# Side-chain swaps in a minibinder against a PTS sugar transporter subunit

The target is PTS sugar transporter subunit IIA from Lactobacillus.

Target sequence: MPSTAEFYAVVTQTTDILELAEIYIRKKAPYLSSSYIKRKIIEREKLGETYVGHKTIILHVISTQITADFGLYLFLLNIAHWESLYSKKIYPINKVMVMCVNPKLTSPEFKFLLKFFNCRPEQVEHDFGLEKNKIYQIK

Starting binder: MSAKEILKRLREDAEKLEKGGTNEAFAKTYAFFLKNEDKIKTEEDIKEYYELGNRLLKIWMEMQQ

The two are predicted to dock like this:
Amino acid sequence: MPSTAEFYAVVTQTTDILELAEIYIRKKAPYLSSSYIKRKIIEREKLGETYVGHKTIILHVISTQITADFGLYLFLLNIAHWESLYSKKIYPINKVMVMCVNPKLTSPEFKFLLKFFNCRPEQVEHDFGLEKNKIYQIK
Amino acid sequence: MSAKEILKRLREDAEKLEKGGTNEAFAKTYAFFLKNEDKIKTEEDIKEYYELGNRLLKIWMEMQQ
């Protein structure tokens, strides 16, 4: 069957962005090990800057093992700090956009990448009635 | 599509976006970037590919000022 990218959101808090991302990625891709996910993220983070302003970073897992593309917004109710592996600069972060993509699959729409970029996490929590630490599909 | 053709399209798209892009045009280009990673084989092409990725994210950051 052809697949389309799905987008998910979580409202949460953390002091460890990489650990948080791995946990929620595995909820949608449980066939990937924790160490594999972290390695794929780290490999990409070393190759270029992924801070995109507005307290937002984009994390990537690009792998042919992914069975369906998906995006995951992690909205943080606290400010976490992200040290770039590329520039060594430390950024204040309250939104993490995770993109999990298999290059062998049909190209999905990534418009949701842009949907919440300017939003505050507390506003998203309020406007959508999101329960903390629960994964929600966004349409 | 060859690695050379992918890189050429990425260069052209980045230039267009720098001259006046939209969020929609950026999203299309970044999707194309992500979906073609596995076609970039040589060390030289991989270096340019990720430099283009960095260029694209910088363009997007500047668009959001």

Every structure and binding effect described here is computed, and none has been measured.

## Leu34 and the surrounding helical face

What happens when the binder takes L34F, N54Q and W60L? Its Leu34 rests on target Ile62, Met99 and Val101, its Asn54 hydrogen-bonds to the target's Leu47 backbone, and its Trp60 covers target Val52, Ile58, Leu114 and Phe117.

This step is predicted to weaken binding, so the starting design remains the current lead. No reliable pose emerges, though crowding at position 34 or lost aromatic surface at 60 could contribute.

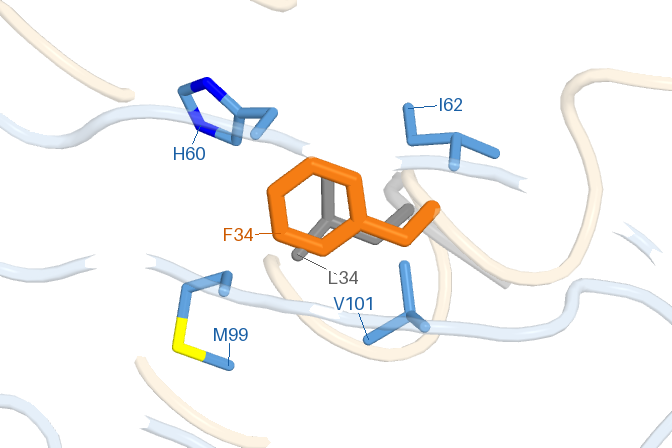
L34F near target His60, Ile62, Met99 and Val101, with the old side chain gray, the new one orange and target residues blue. In every panel, a dashed line is a polar contact in that particular model; the text counts only contacts that most of the models share.

How do N23I, E37M, D38W and W60F fare? Binder Asn23 touches target Leu114, binder Glu37 touches target Ile62, and binder Asp38 forms a salt bridge with target Lys104. Binder Trp60 covers the patch just described.

The variant scores below the current lead and is dropped. Its placement is uncertain, so contacts cannot explain why.

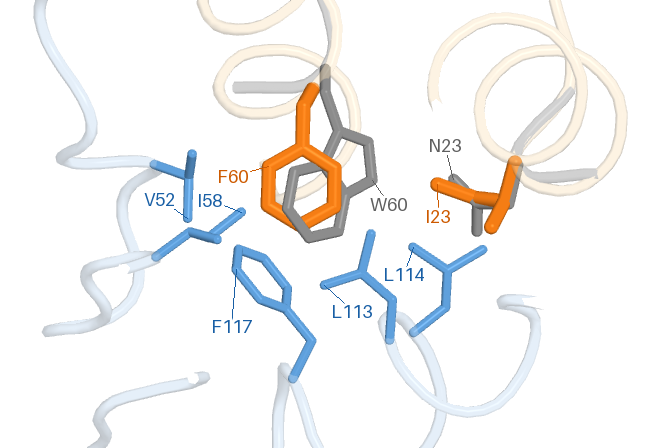
W60F and N23I laid onto the earlier pose, near target Val52, Ile58, Leu114 and Phe117.

What about F26L, E37M and N54H? The binder's Phe26 has no steady partner, its Glu37 meets target Ile62, and its Asn54 lies against target Leu47 and Gly48.

A much weaker binder is expected. With no dependable pose, no single swap can be blamed.

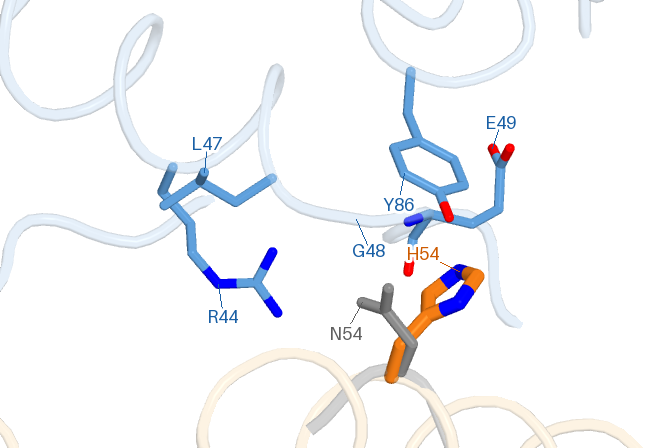
N54H laid onto the earlier pose, near target Arg44, Leu47, Gly48 and Glu49.

## Helix 3 and its neighbors

What follows from G53D, N54H and W60F, all in helix 3? Binder Gly53 makes no lasting contact, binder Asn54 bonds to the target's Leu47 backbone, and binder Trp60 lies on the patch around target Phe117.

The step is predicted to strengthen binding greatly, and all three swaps enter the current lead. In a shifted pose, binder Asp53 forms a salt bridge with target Arg44 and a hydrogen bond with target His60. Binder His54 meets target Glu49 and bonds to the target's Tyr51 backbone, while binder Phe60 sits on target Met97 and Phe117. Helix 2 gains contacts with target Phe110, Phe117 and Asn118, although binder Lys35 loses its salt bridge to target Asp69.

A carboxylate plausibly suits the target's arginine and histidine, to which glycine offers no side chain. Still, no swap is isolated, and N54H and W60F have each appeared in a weaker combination.

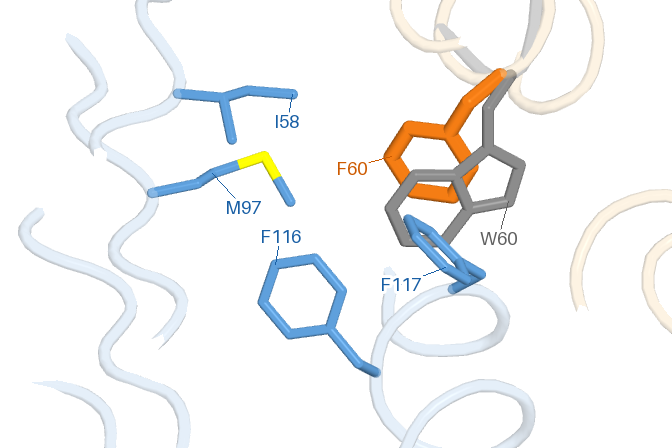
W60F with the old binder laid onto the new pose, near target Ile58, Met97, Phe116 and Phe117.

How does the binder's C-terminal end respond to M61Q, Q64Y and Q65F? Its Met61 touches target Val52, His54 and Thr56, its Gln64 bonds to the target's Phe117 backbone, and its Gln65 leans on target His54.

This variant scores far below the current lead. The new aromatic residues keep their predecessors' contacts, with binder Tyr64 also reaching target Arg120, but binder Gln61 retains only target Val52. A polar amide may cover that patch less well than methionine.

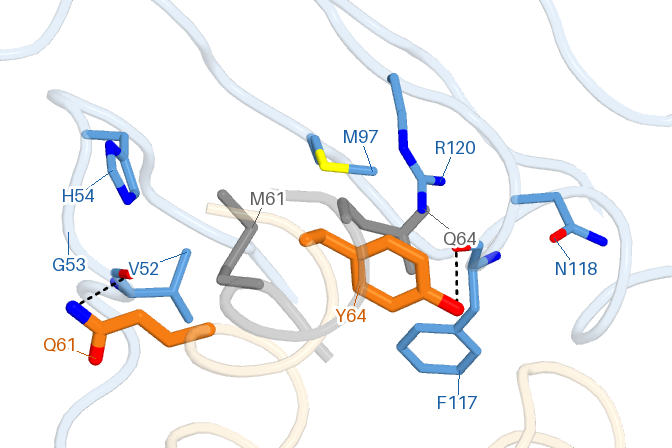
M61Q and Q64Y near target Val52, His54, Phe117 and Arg120.

What do D38W, I46Y and D53W do? The binder's Asp38 pairs with target Lys104, its Ile46 grazes target Leu47, and its Asp53 engages target Arg44 and His60.

Predicted binding weakens sharply. Both salt bridges disappear and the pose moves. Binder Trp38 rests on target Pro103 and Lys104, binder Tyr46 finds no steady partner, and binder Trp53 meets target Gly48, His60 and the Glu49 backbone. Added bulk seems a poor substitute for charge pairing.

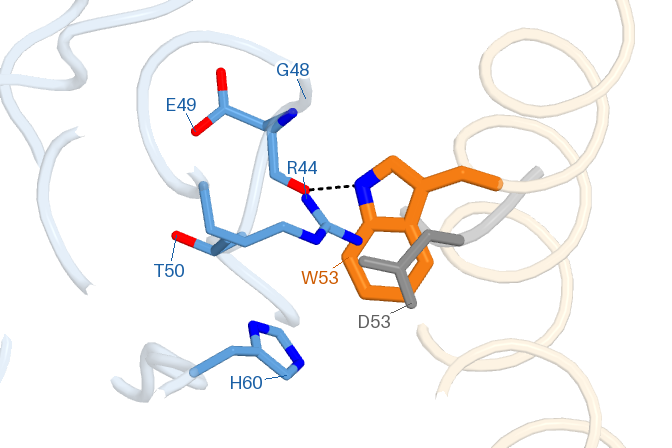
D53W near target Arg44, Gly48, Glu49 and His60.

Where do F26W, M61F and Q64E leave the design? Binder Phe26 and Gln64 both contact target Phe117, while binder Met61 covers target Val52, His54 and Thr56.

It is expected to be a far weaker binder. Binder Phe61 keeps those partners and adds target Phe117, but the pose shifts: binder Trp26 moves to target Phe110, and binder Glu64 loses the backbone hydrogen bond. The larger rings may displace the helices, and glutamate's charged side chain cannot donate that bond.

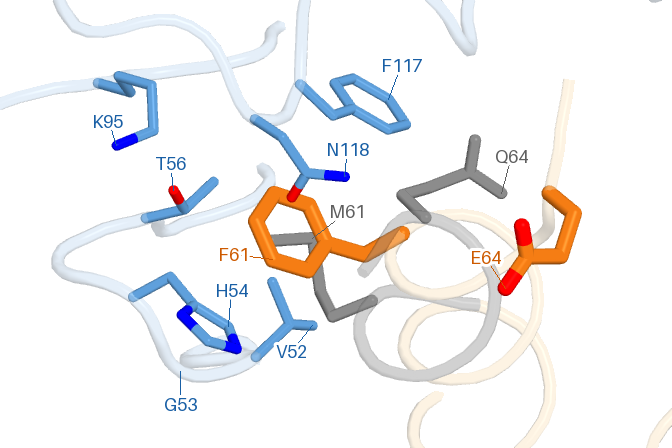
M61F and Q64E near target Val52, His54, Thr56 and Phe117.

## The core and its polar flanks

What is the effect of E24N, L34M and F60Y? Binder Glu24 touches target Phe110, binder Leu34 sits against target Ile62, Val101 and Leu113, and binder Phe60 meets target Met97 and Phe117.

The step is predicted to weaken binding greatly and yields no trustworthy pose. One possible cost is burying tyrosine's hydroxyl against a nonpolar surface.

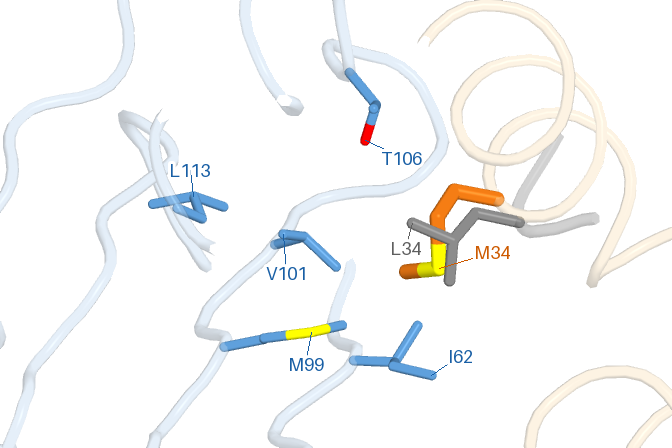
L34M near target Ile62, Met99, Val101 and Leu113.

How do A31D, L57A, F60Y and Q64K compare? The binder's Ala31 brushes target Leu113, its Leu57 lies on target Ile58 and Phe117, and its Phe60 and Gln64 also engage target Phe117.

They score far below the current lead, with no well-defined placement. Trimming leucine while bringing charge near a hydrophobic patch may undermine the core, and the tyrosine is again a suspect.

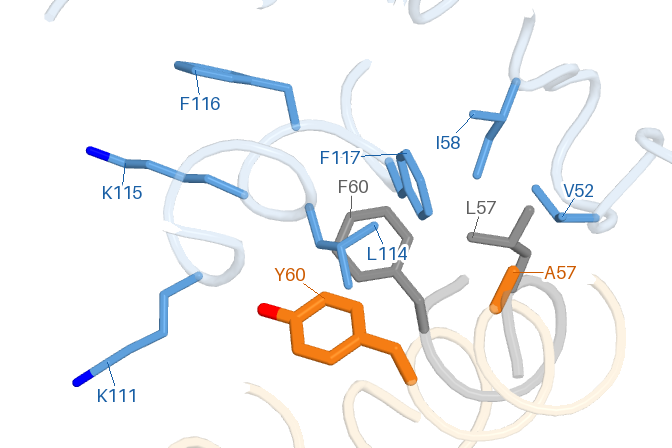
F60Y and L57A near target Val52, Ile58, Phe116 and Phe117.

What comes of N23Y, D53L, H54K and Q65N? Binder Asn23 bonds to target Asn118, binder Asp53 to target Arg44 and His60, and binder His54 to the target's Tyr51 backbone. Binder Gln65 touches the target's own His54.

Much weaker binding is predicted. The new contacts are unresolved, but leucine cannot reproduce aspartate's polar bonds, a loss shared with the D53W variant.

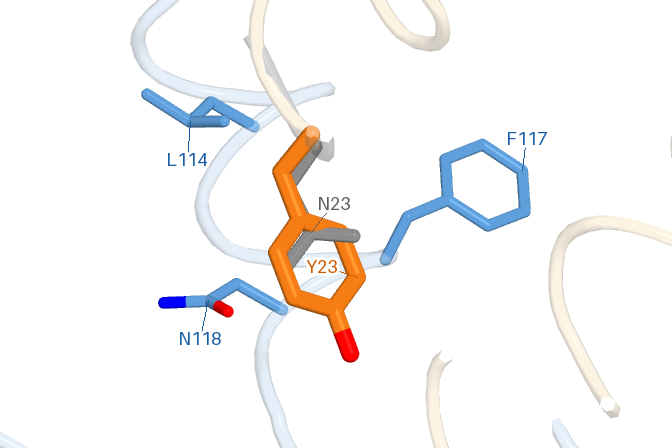
N23Y near target Leu114, Phe117 and Asn118.

## The rim of the interface

What do E51V, K58I and E62W bring to helix 3? Binder Lys58 rests on target Val52, while binder Glu51 and Glu62 only skim target Tyr86 and His54, respectively.

The result scores far below the current lead. Binder Ile58 keeps target Val52, binder Val51 and Trp62 have no stable partners, and binder Phe60 loses target Met97. Helix 2 also sheds contacts. The local changes do not readily explain so large a drop.

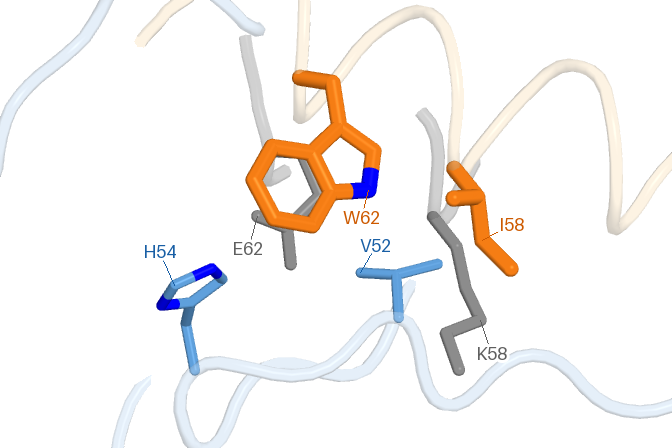
K58I and E62W near target Val52 and His54.

How does the design take D38S, F60W and E62K? Binder Asp38 pairs with target Lys104, binder Phe60 covers target Met97 and Phe117, and binder Glu62 grazes target His54.

Predicted binding is about unchanged, and the current lead stays. Binder Ser38 and Lys62 make no steady contact, while binder Trp60 adds target Ile58 and a bond to the target's Phe117 backbone. The salt bridge may be dispensable, or tryptophan may offset its loss.

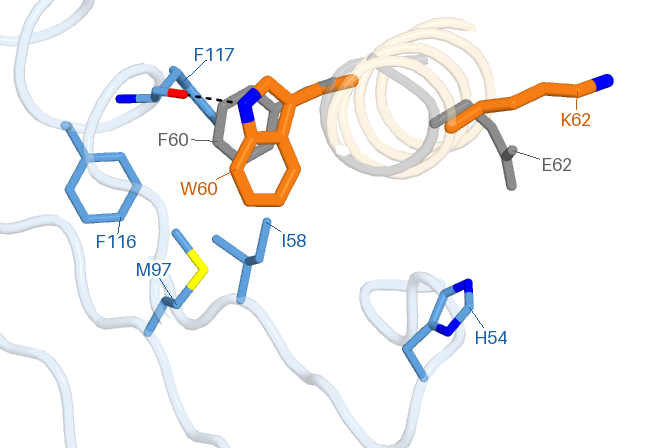
F60W and E62K near target His54, Ile58, Met97 and Phe117.

What happens with A3P, E24K, F26L and K28E? Binder Ala3, in helix 1, has no regular target partner. Binder Glu24 and Lys28 touch target Phe110, and binder Phe26 touches target Phe117.

The variant scores roughly level with the current lead and is not kept. Binder Leu26 and Glu28 preserve the old contacts, binder Lys24 just reaches target Leu114, and binder Pro3 stays unengaged. Position 28 probably meets the ring through its methylene groups, whichever charge it carries.

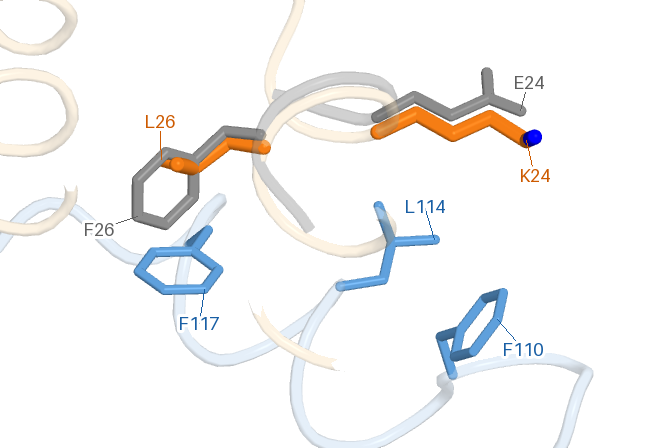
E24K and F26L near target Phe110, Leu114 and Phe117.

And A27E, D38L and K58I? The binder's Ala27 nestles against target Leu113 and Leu114, its Asp38 pairs with target Lys104, and its Lys58 touches target Val52.

Binding is expected to be similar, so the swaps are not carried forward. Binder Glu27 turns to target Lys111, binder Leu38 meets target Thr64, Pro103 and Lys104, and binder Ile58 keeps its partner. New packing may balance contacts lost near the start of helix 2.

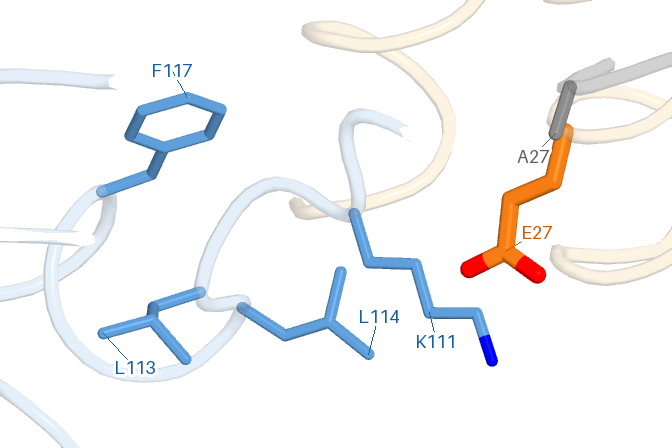
A27E near target Lys111, Leu113, Leu114 and Phe117.

## The paired faces of helices 2 and 3

What results from N23L, Y30F, L34F and M61Y? Binder Asn23 and Tyr30 hydrogen-bond to target Asn118 and His60, respectively, with the tyrosine also lying on target Met99, Leu113 and Phe117. Binder Leu34 sits by target Ile62, and binder Met61 by target Val52.

This step is predicted to weaken binding substantially. Both hydrogen bonds vanish, and binder Phe30 keeps only target Phe117. Because binder Phe34 and Tyr61 retain the old partners, the losses at positions 23 and 30 are plausible causes, though crowding remains possible.

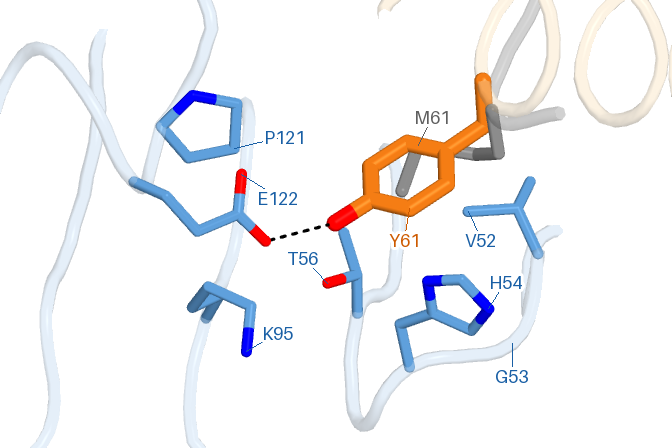
M61Y near target Val52, His54 and Thr56.

How do N23P, E24F, F26L and M61I fare? Binder Asn23 bonds to target Asn118, binder Glu24 and Phe26 touch target Phe110 and Phe117, respectively, and binder Met61 covers target Val52, His54 and Thr56.

The variant is expected to be a stronger binder and becomes the current lead with all four swaps. Binder Pro23 rests on target Phe117 and Asn118, binder Phe24 spans target Phe110 and Leu114, and binder Leu26 keeps target Phe117. Binder Ile61 trades target Thr56 for Ile58, and binder Phe60 gains target Phe116.

Fuller nonpolar coverage probably helps, and proline is often tolerated near a helix's start. No swap earns the credit alone, but the hydrogen bond at position 23 appears expendable.

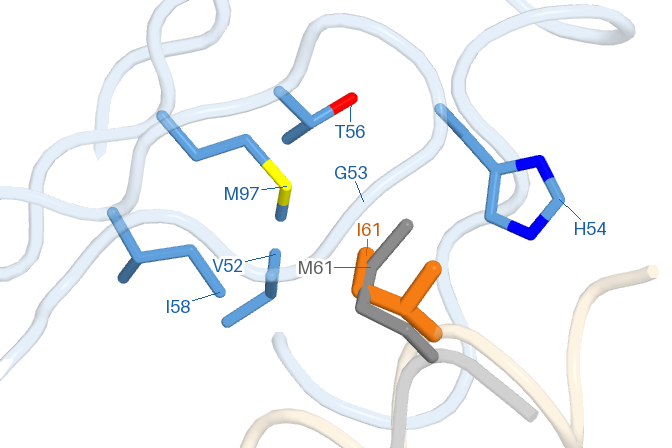
M61I near target Val52, His54, Thr56 and Ile58.

What do L34W, H54N and F60H change? Binder Leu34 now touches target Leu113, binder His54 meets target Glu49 and Tyr51, and binder Phe60 sits among target Ile58, Met97, Phe116 and Phe117.

The design scores far below the current lead and cannot be placed reliably. Histidine may be too polar for position 60, and tryptophan too large for 34.

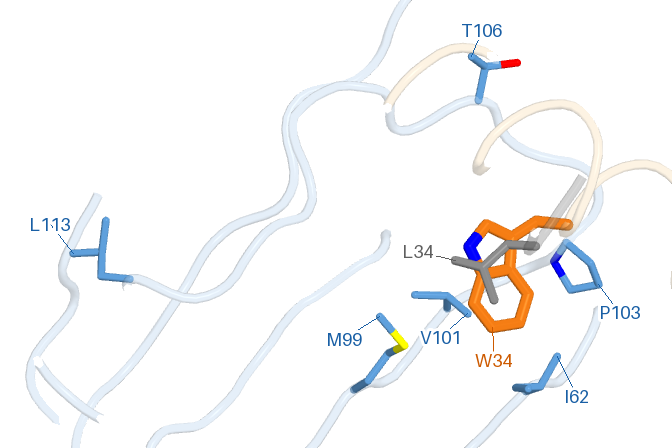
L34W near target Ile62, Met99, Val101 and Leu113.

What about the smaller side chains of F24V, L26A and L34A? The binder's Phe24 covers target Phe110 and Leu114, its Leu26 meets target Phe117, and its Leu34 meets target Leu113.

A far weaker binder is expected. No convincing pose emerges, but shortening all three likely strips helix 2 of useful hydrophobic surface.

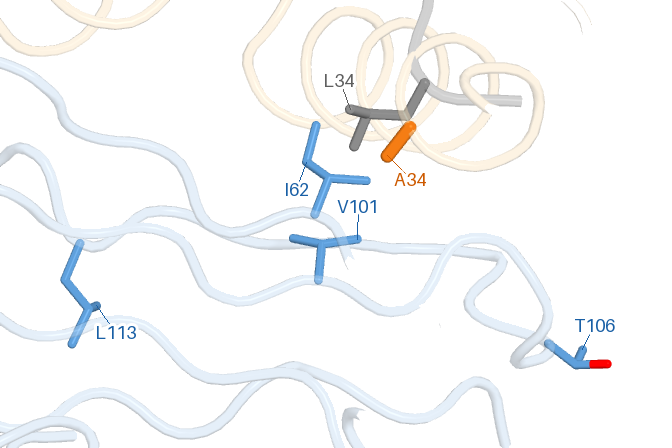
L34A near target Ile62, Val101, Thr106 and Leu113.

How do the larger side chains of F24W, Y50W and L57Y do? Binder Phe24 lies on target Phe110 and Leu114, binder Tyr50 on target Arg44 and Leu47, and binder Leu57 on target Ile58 and Phe117.

They are predicted to weaken binding greatly, leaving the current lead in place. The pose is uncertain, so overfilling the interface is only a possible explanation.

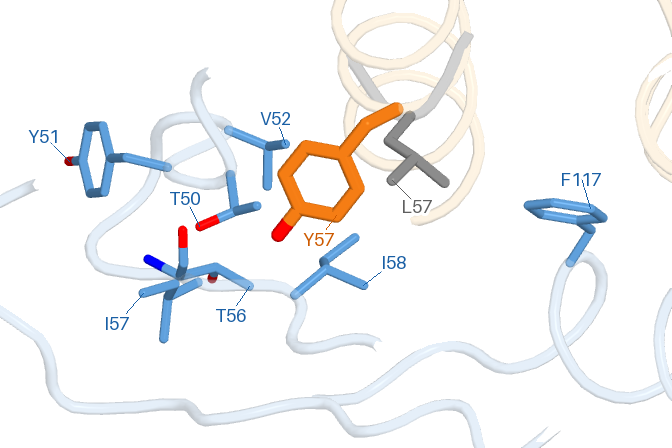
L57Y laid onto the earlier pose, near target Val52, Ile58 and Phe117.

## The whole interface

The best design overall carries N23P, E24F, F26L, G53D, N54H, W60F and M61I. It scores far above the start, and its interface is modelled with confidence.

Final binder: MSAKEILKRLREDAEKLEKGGTPFALAKTYAFFLKNEDKIKTEEDIKEYYELDHRLLKIFIEMQQ

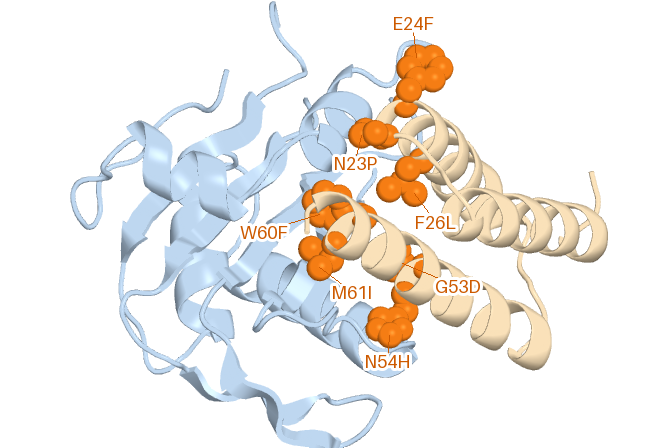
The final complex, with the target pale blue, the binder pale orange and side chains that differ from the start as orange spheres.

The predictions favor a closely fitted hydrophobic face. On helix 2, binder Pro23, Phe24, Leu26, Ala27 and Leu34 cover the target's Phe110, Leu113, Leu114 and Phe117. On helix 3, binder Leu57, Phe60 and Ile61 cover the surface around target Val52, Ile58, Met97 and Phe117. Position 60 appears to want a large, mostly nonpolar ring, either phenylalanine or tryptophan.

They also favor specific polar partners beside that face: an acid at binder position 53 for target Arg44 and His60, tyrosine at 30 for target His60, and histidine at 54 for the target's Tyr51 backbone. Binder positions 28 and 38 seem more permissive.

The predictions disfavor combinations that replace binder Tyr30, Leu34, Asp53 or Leu57, put leucine, tyrosine or histidine at 60, or put glutamine or an aromatic ring at 61. Because every step combines swaps, these preferences are inferences about individual positions.